# Substitutions in a minibinder against a Schaalia SecC motif protein

The target is a SecC motif protein from Schaalia, or possibly one domain of it.

Target sequence: MAIFSSSNARSSATAPCPCLSGHTLAQCCLPYLEGAPAPTPEVLMRSRYTAFVFGDEDHLFRTWHPRTRPRPPLYDPSIRWRGLEVVRAGVAEDGARDNKEVHGEGGAATSTGAAAPIGVVEFRAHWSDASGRSGVMHEVSRFEKRGGRWVYVDGNVK

Starting binder sequence: MFKEFLKMSDEEKREVYKEYLKYIIEKNGYSGGLEKGWKKYTVDEQKDLFDEDDFLEFLKEYMKKQ

The two are predicted to dock like this:
């Protein structure tokens, strides 16, 4: 009789999502890996983390701003991602940071022209490799909307 | 050449974008398989995936063959 070969490297859709949201993969990242637009920067970032876990280059390509997208490979297959902690996440209008209080007096409050919203997610992602090294990637990531979809721009690794 | 592209139907534009995707996979060395989530994207969203200048250079050569 034919010999079985195992090919199930991915978690099942009912398993806990790798991003550690507490939801199943199907209820959390899977729809976005399949192309649904993420409703928030945090949701996008969680789906990108899960894409790194699975080596899903399609998702990473589609969700990276083309201006900042690196040359391939978009992920390092020698890295095993072991967990995610989201520290903070939010959205700000770019011009809102420029409207600081005017000391003294004489300044009218100003609204700047509409800037594209900027998403920010701060996270820690734990990793290990085959040589026994381990570490934490701690990043503050920026996101923008392009055509109604959140995309990753770049990050400041701490 | 760009004006001719703009007059194309959405389905014709999707075919051009699909050929451009094949082109950049080969040119830049992606592992392939960049089409999985593609079906959920509108034509305008597909346009937003690409560097505009690189696409226009590709389009120039593509339209010569049409």
């Amino acid at each position: 009789m034919a010999i079985f070969s195992s090919s199930n490297a991915r978690s099942s859709a009912t398993a806990p999502c790798p991003c550690l949201s507490g939801h199943t993969l199907a209820q959390c990242c899977l729809p976005y890996l399949e192309g649904a637009p993420a409703p928030t920067p945090e949701v996008l970032m969680r789906s990108r983390y899960t894409a790194f876990v699975f080596g899903d280059e399609d998702h990473l390509f589609r969700t990276w701003h083309p201006r900042t997208r690196p040359r391939p490979p978009l992920y390092d297959p020698s890295i095993r991602w072991r967990g995610l902690e989201v520290v903070r996440a939010g959205v700000a209008e770019d011009g809102a940071r420029d409207n600081k209080e005017v000391h003294g007096e004489g300044g009218a409050a100003t609204s700047t022209g509409a800037a594209a919203p900027i998403g920010v997610v701060e996270f820690r992602a734990h990793w290990s490799d085959a040589s026994g090294r381990s570490g934490v990637m701690h990043e503050v990531s920026r996101f923008e909307k392009r055509g109604g979809r959140w995309v990753y721009v770049d990050g400041n690794v701490k | 050449m760009f004006k001719e592209f703009l007059k194309m139907s959405d389905e014709e534009k999707r075919e051009v974008y699909k050929e451009y995707l094949k082109y950049i996979i080969e040119k830049n060395g992606y592992s392939g398989g960049l089409e999985k989530g593609w079906k959920k994207y509108t034509v305008d969203e597909q346009k937003d995936l690409f560097d505009e200048d690189d696409f226009l250079e590709f389009l120039k050569e593509y339209m010569k063959k049409q």

All structures and effects on binding described here are computed, not measured.

## 1. N28L/E35L

The N28L/E35L variant is expected to be a stronger binder than the starting design. Position 28, in the binder's second helix, rests against target P72 before and after, and leucine may suit that nonpolar ring better than asparagine does. In the following loop, E35 grazes target D58, whereas L35 has no steady contact, so a mild repulsion between acids may be relieved. Either substitution could be responsible. This variant becomes the reference, the running best on which subsequent variants are built.

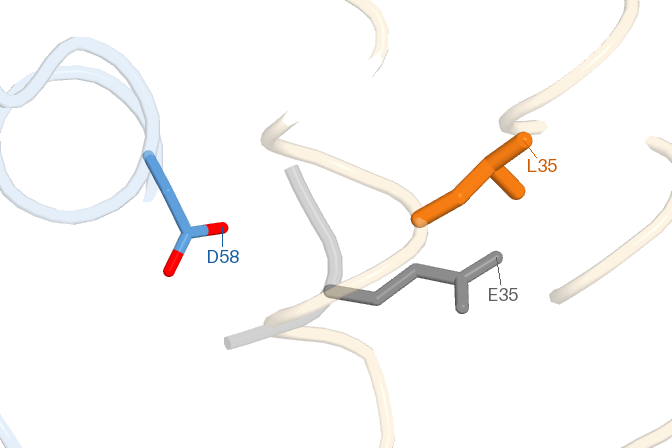
E35L near target D58, with the old side chain in gray, the new one in orange and target residues in blue. Dashes in these pictures mark polar contacts in a single prediction; a bond that most other predictions lack is treated as absent in the text.

## 2. L28N/G29N

With L28N/G29N, the design is expected to bind more weakly than the reference. The restored asparagine still lies against target P72, while binder position 29 loses its faint contact with that proline. Binder L34 gains packing on target D58. The result fits a preference for leucine at 28, but the loss of a flexible glycine just after the helix could also explain it. Neither substitution is kept.

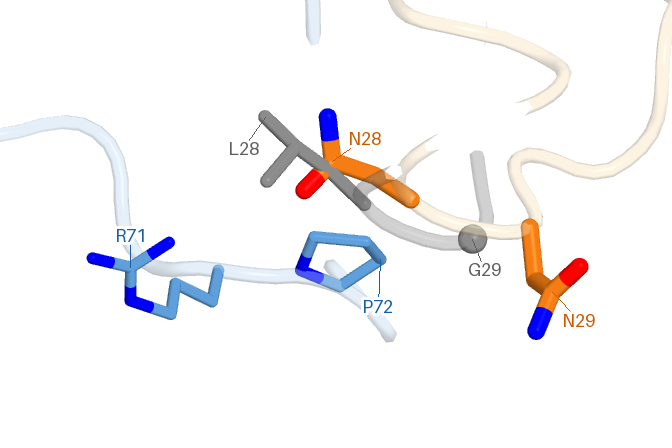
L28N/G29N beside target R71 and P72.

## 3. E45G/D51R

A much weaker binder is predicted for E45G/D51R. In the reference, E45 in the binder's third helix packs against target R149 and forms a salt bridge with it, while loop residue D51 skims target P66. The variant cannot be placed reliably on the target. Glycine removes the charge pair and may loosen the helix, and the new arginine brings positive charge toward an arginine-rich surface. The reference stands.

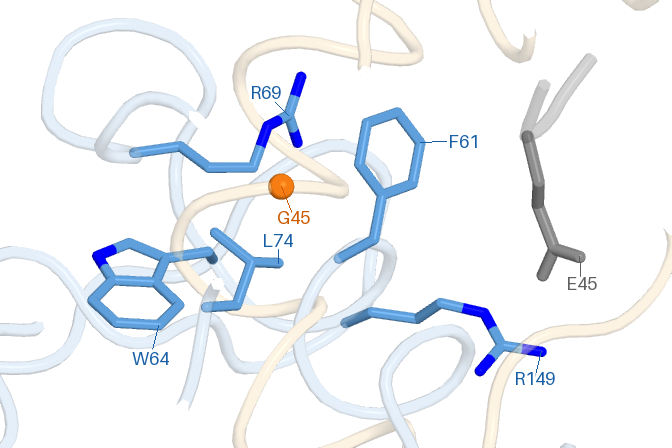
E45G overlaid on the reference pose, with target F61, R69 and R149 among the residues shown.

## 4. E45R/L49F

E45R/L49F is also expected to bind far more weakly, and is discarded. No dependable binding arrangement emerges. Arginine at binder position 45 would face target R149 with a like charge. L49, in the same binder helix, normally packs on target R62 and makes a backbone hydrogen bond to target R69, an arrangement that a bulky ring might disturb.

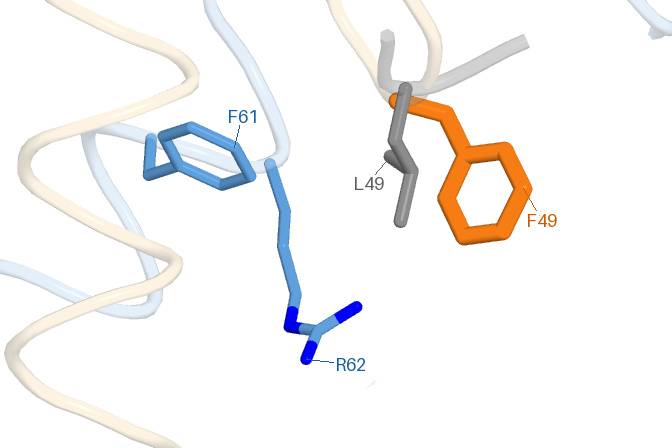
L49F overlaid on the reference pose near target F61 and R62.

## 5. L34R/W38E

For L34R/W38E, the expectation is a much weaker binder, with no well-defined position on the target. Binder loop residue L34 ordinarily covers target E57 and F61. Arginine could in principle pair with the glutamate, but is a poor replacement for leucine against an aromatic ring. Binder W38 has only marginal contact with target R62, so any cost of replacing it may lie in the loop's own structure. Both substitutions are dropped.

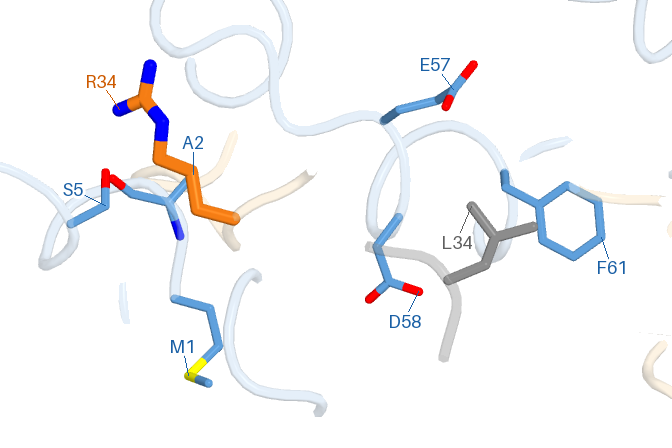
L34R overlaid on the reference pose near target E57, D58 and F61.

## 6. Y30L/L34F

Y30L/L34F is expected to be a far weaker binder. Y30, in the binder loop, packs on target E57, F61, P72 and L74 and hydrogen bonds to the backbone of target P70. Leucine, shorter and lacking a hydroxyl, loses both that bond and the L74 contact. Binder F34 adds target D58 to the contacts leucine made.

Elsewhere, binder S31 loses a hydrogen bond to target E57, and binder D48 and F50 stop packing on target R146 and F61, respectively. These scattered losses suggest a poorer fit across the interface. The reference is unchanged.

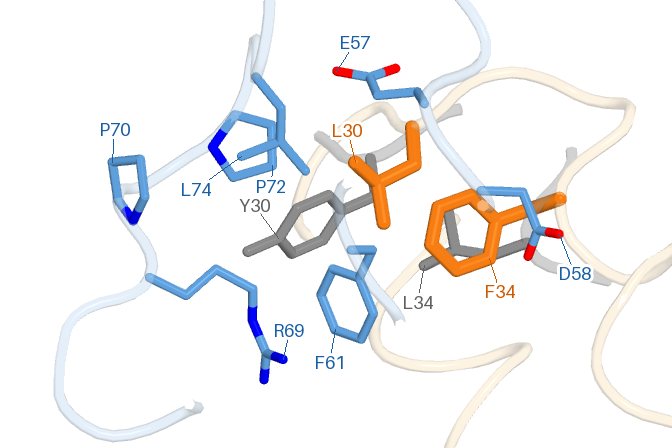
Y30L/L34F among target E57, D58, F61, P70, P72 and L74.

## 7. I24M/G32A

I24M/G32A yields what is expected to be a stronger binder. Methionine packs on target F61 from the second helix, as isoleucine did, and its flexible, unbranched chain may adapt better to the ring. Binder position 32 has no steady target contact in either form, although alanine could stiffen the loop.

The binder also shifts on the target. Its L34 gains packing on target D58, while its L28 and Y30 stop packing on target P72 and L74, respectively, and its S31 loses a backbone hydrogen bond to target E57. These changes do not clearly explain the gain or assign it to one substitution. Both are carried forward in the new reference.

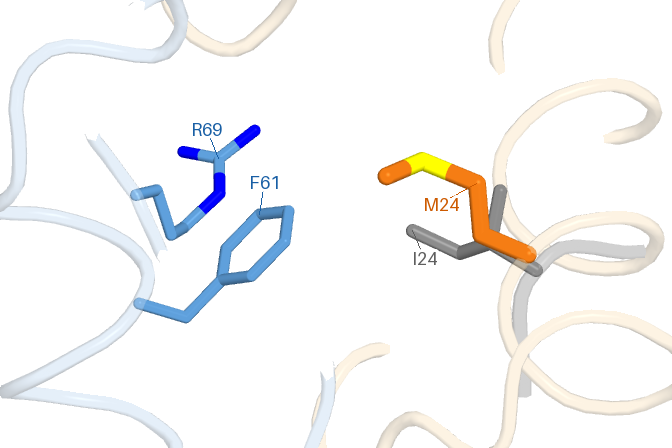
I24M near target F61 and R69.

## 8. F58W/M63K

Predicted binding is essentially unchanged by F58W/M63K. Both positions lie in the binder's fourth helix and have no steady target contact before or after, which probably explains the tolerance. Binder L28 picks up packing on target R71 without evident benefit, and the reference is retained.

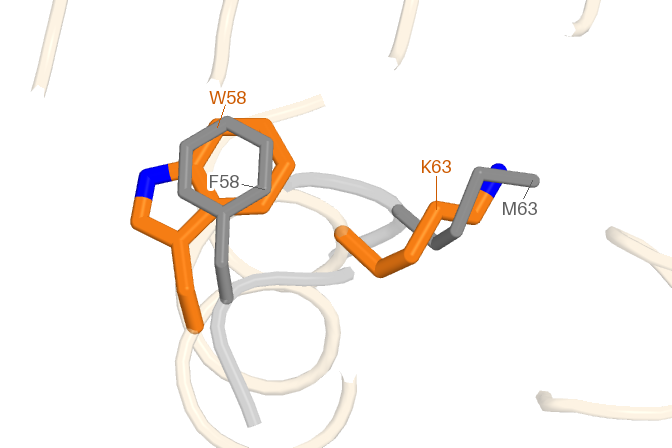
F58W/M63K, with no target residue close enough to show.

## 9. L49D/F50L

L49D/F50L is expected to weaken binding sharply, and its placement on the target is uncertain. In the reference, binder L49 packs on target R62, and the backbones of binder L49 and F50 hydrogen bond to target R69 and R146, respectively. Although aspartate complements arginine in charge, it cannot supply leucine's nonpolar surface. The two side chains may also help hold the backbone in position for those bonds. The variant is set aside.

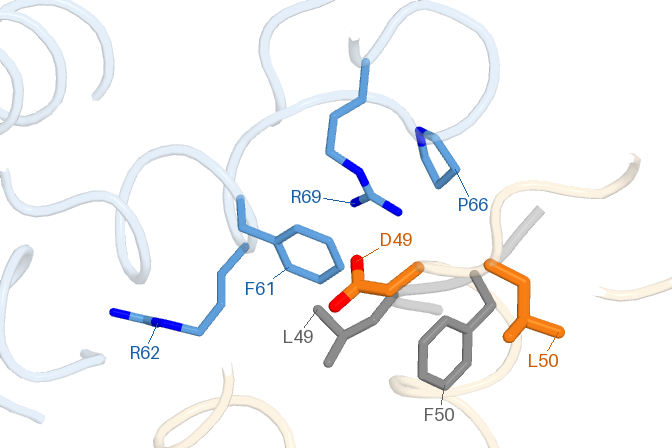
L49D/F50L near target F61, R62, P66 and R69.

## 10. R14K/G33S

The R14K/G33S variant is expected to bind about as well as the reference, and does not replace it. R14K preserves the charge at a second-helix position with no steady target contact. In the binder loop, G33 brushes target D58, and the small serine brushes both target E57 and D58. Binder Y30 regains packing on target L74, and binder K40 hydrogen bonds to the backbone of target E34, with no apparent net gain.

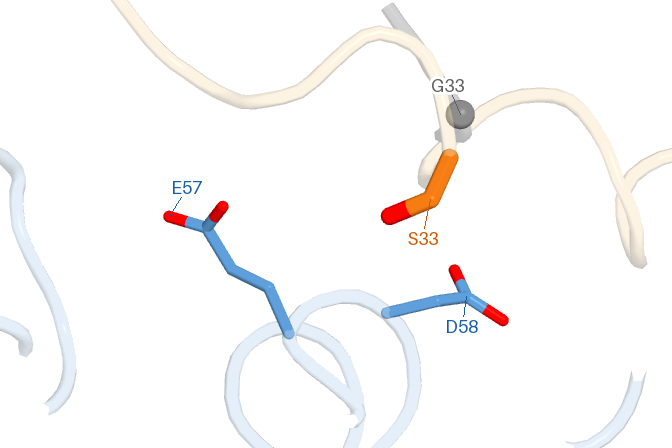
G33S beside target E57 and D58.

## 11. M1A/L56K

M1A/L56K makes no appreciable difference to expected binding. Neither the binder's N-terminal residue nor position 56 in its fourth helix engages the target steadily, with the old side chains or the new. The reference stays in place.

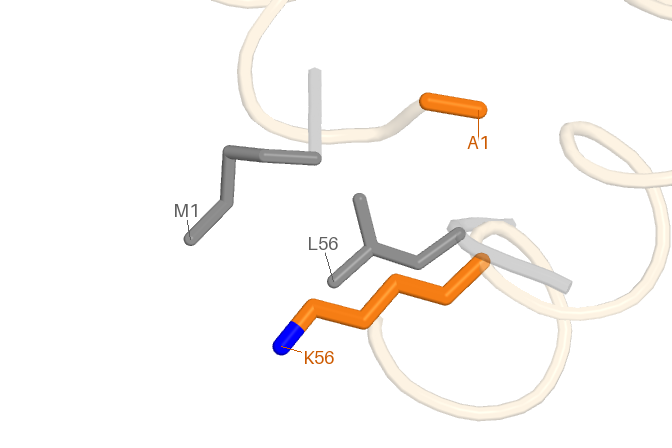
M1A/L56K, with no target residue near enough to draw.

## 12. L28K/E45D

L28K/E45D is expected to be a much weaker binder and is not adopted. Binder D45 keeps the salt bridge to target R149, and K28, like the leucine it replaces, only grazes target P72. Binder L34 loses its packing on target D58, while binder Y30 gains target L74 and binder S31 gains hydrogen bonds to target E57.

The contacts do not account for so large a decline. The shorter aspartate may constrain the salt bridge's geometry, or lysine may be unfavorable near the target's arginines.

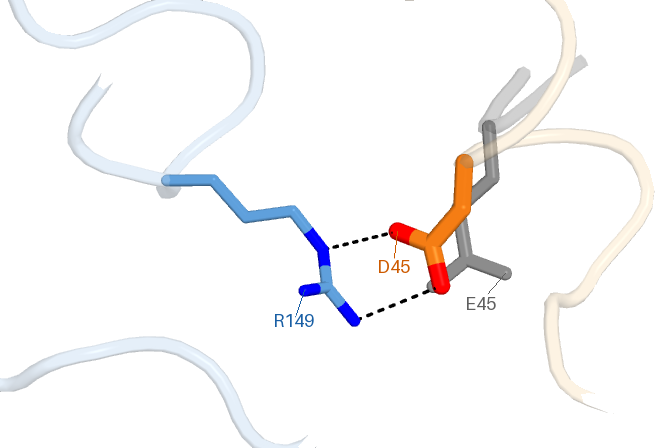
E45D beside target R149.

## 13. Y41Q/D48L

Weaker binding is expected from Y41Q/D48L. Glutamine preserves the hydrogen bond from binder loop position 41 to target R62. Leucine at 48, in the third helix, keeps the backbone hydrogen bond to target R146 and adds packing against it. With both bonds intact, the cost may come from losing an aromatic ring or a negative charge beside these arginines. Neither substitution is carried forward.

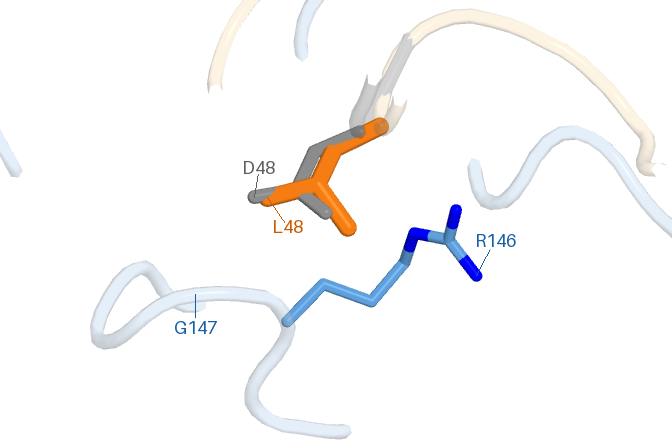
D48L near target R146 and G147.

## 14. G33S/Y41K

G33S/Y41K gives a design expected to bind far more weakly, with no reliable placement on the target. Because G33S, at the edge of target D58, is tolerated in variant 10, Y41K is the likelier cause. It replaces a tyrosine that hydrogen bonds to target R62 with a positive side chain that would tend to repel it. The reference is kept.

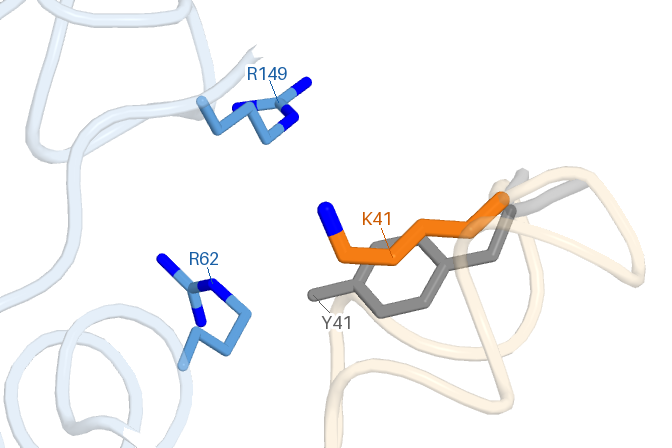
Y41K overlaid on the reference pose near target R62 and R149.

## 15. G33R/L34Y

A far weaker binder is expected with G33R/L34Y, which is not retained. Binder R33 only skims target G55 and E57, forming no salt bridge. Binder L34 packs on target D58 and F61, whereas tyrosine keeps just a faint D58 contact. Losing the nonpolar contact with F61 plausibly contributes. A new backbone hydrogen bond from binder G37 to target D58 and packing of binder Y41 on target R149 do not compensate.

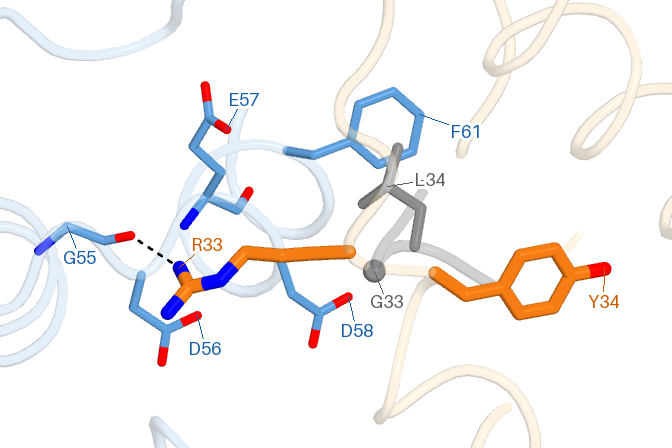
G33R/L34Y near target G55, E57, D58 and F61.

## 16. D48Y/F50K

D48Y/F50K is predicted to be a much weaker binder, and no trustworthy pose is found. In the reference, both binder positions hydrogen bond to target R146 through their backbones. Removing an acid and adding a lysine makes this segment more positive, which probably suits the neighboring arginines poorly. The changes in shape may also displace the backbone. The reference stands.

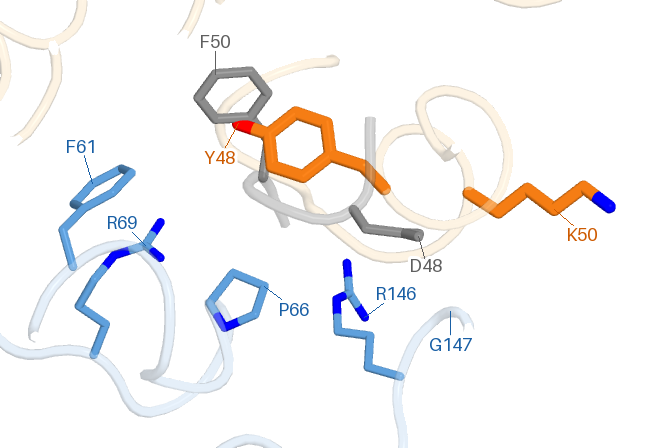
D48Y/F50K overlaid on the reference pose near target P66, R69 and R146.

## 17. L28T/L34F

The L28T/L34F variant is expected to bind much more weakly and is dropped. Binder T28 packs on target P72, which leucine only grazes, and F34 retains packing on target D58 and F61. Binder Y30, G37 and K40 even gain contacts with target L74, D58 and E34, respectively, so the contacts leave the decline unexplained. L34F also appears in variant 6, hinting that a ring fits poorly here, although threonine could instead destabilize the second helix.

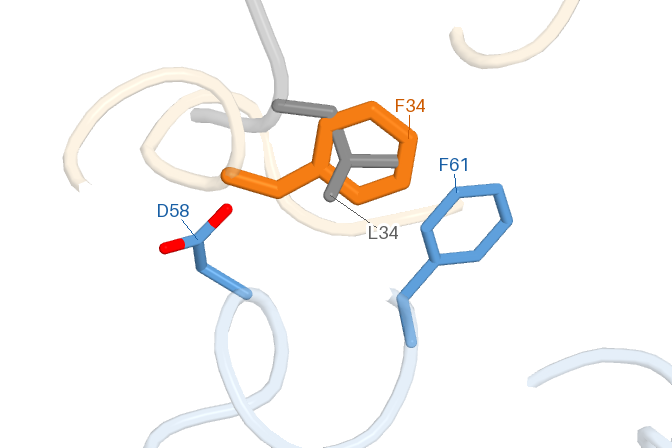
L34F against target D58 and F61.

## 18. F50V/D51K

F50V/D51K is expected to be a weaker binder than the reference. Binder position 50 loses its backbone hydrogen bond to target R146, and position 51 no longer packs on target P66. Both new residues make only glancing contacts, with lysine near the like charges of target R67 and R69. Binder Y30 also loses its bond to target P70, and L34 its packing on target D58. New contacts from binder S31 to target E57 and binder W38 to target F61 do not offset this, and the reference is retained.

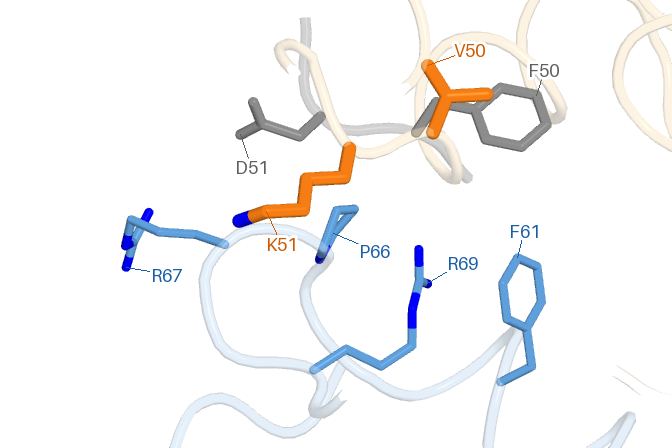
F50V/D51K near target F61, P66, R67 and R69.

## What the predictions favor against this target

The best design is variant 7, carrying I24M/N28L/G32A/E35L. Its interface is modelled with confidence, and it is expected to be a stronger binder than the starting design.

Final binder sequence: MFKEFLKMSDEEKREVYKEYLKYMIEKLGYSAGLLKGWKKYTVDEQKDLFDEDDFLEFLKEYMKKQ

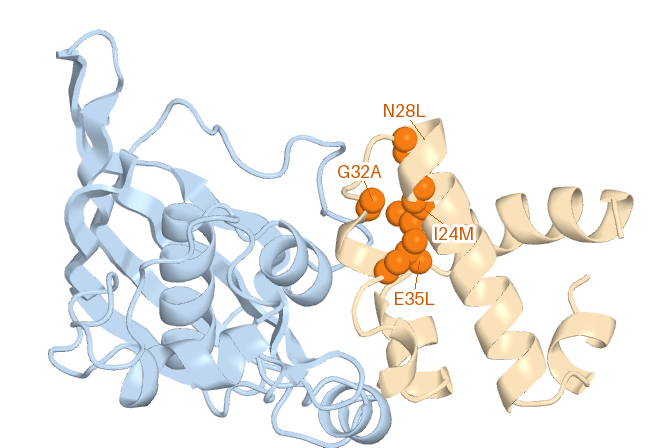
The final complex, with the target in pale blue, the binder in pale orange and side chains that differ from the start as orange spheres.

Because substitutions come in pairs, preferences at single positions are inferences. Around target F61 and P72, the predictions favor nonpolar packing: methionine at binder position 24, leucine at 34 and tyrosine at 30, whose hydroxyl can reach the backbone of target P70. Leucine is also favored at binder position 28, on the edge of this patch.

Along the target's arginines, they favor binder Y41 hydrogen bonding to R62, binder L49 packing on R62, and binder E45 pairing with R149. Binder D48, L49 and F50 supply backbone hydrogen bonds to target R146 and R69, and binder D51 rests on target P66. Their side chains are best preserved as well.

The predictions argue against positive charge at binder positions 41, 45, 50 and 51, aromatic or charged replacements for L34, and shortening E45. The binder's N-terminus and the fourth-helix positions tested tolerate substitution, but offer no predicted gain.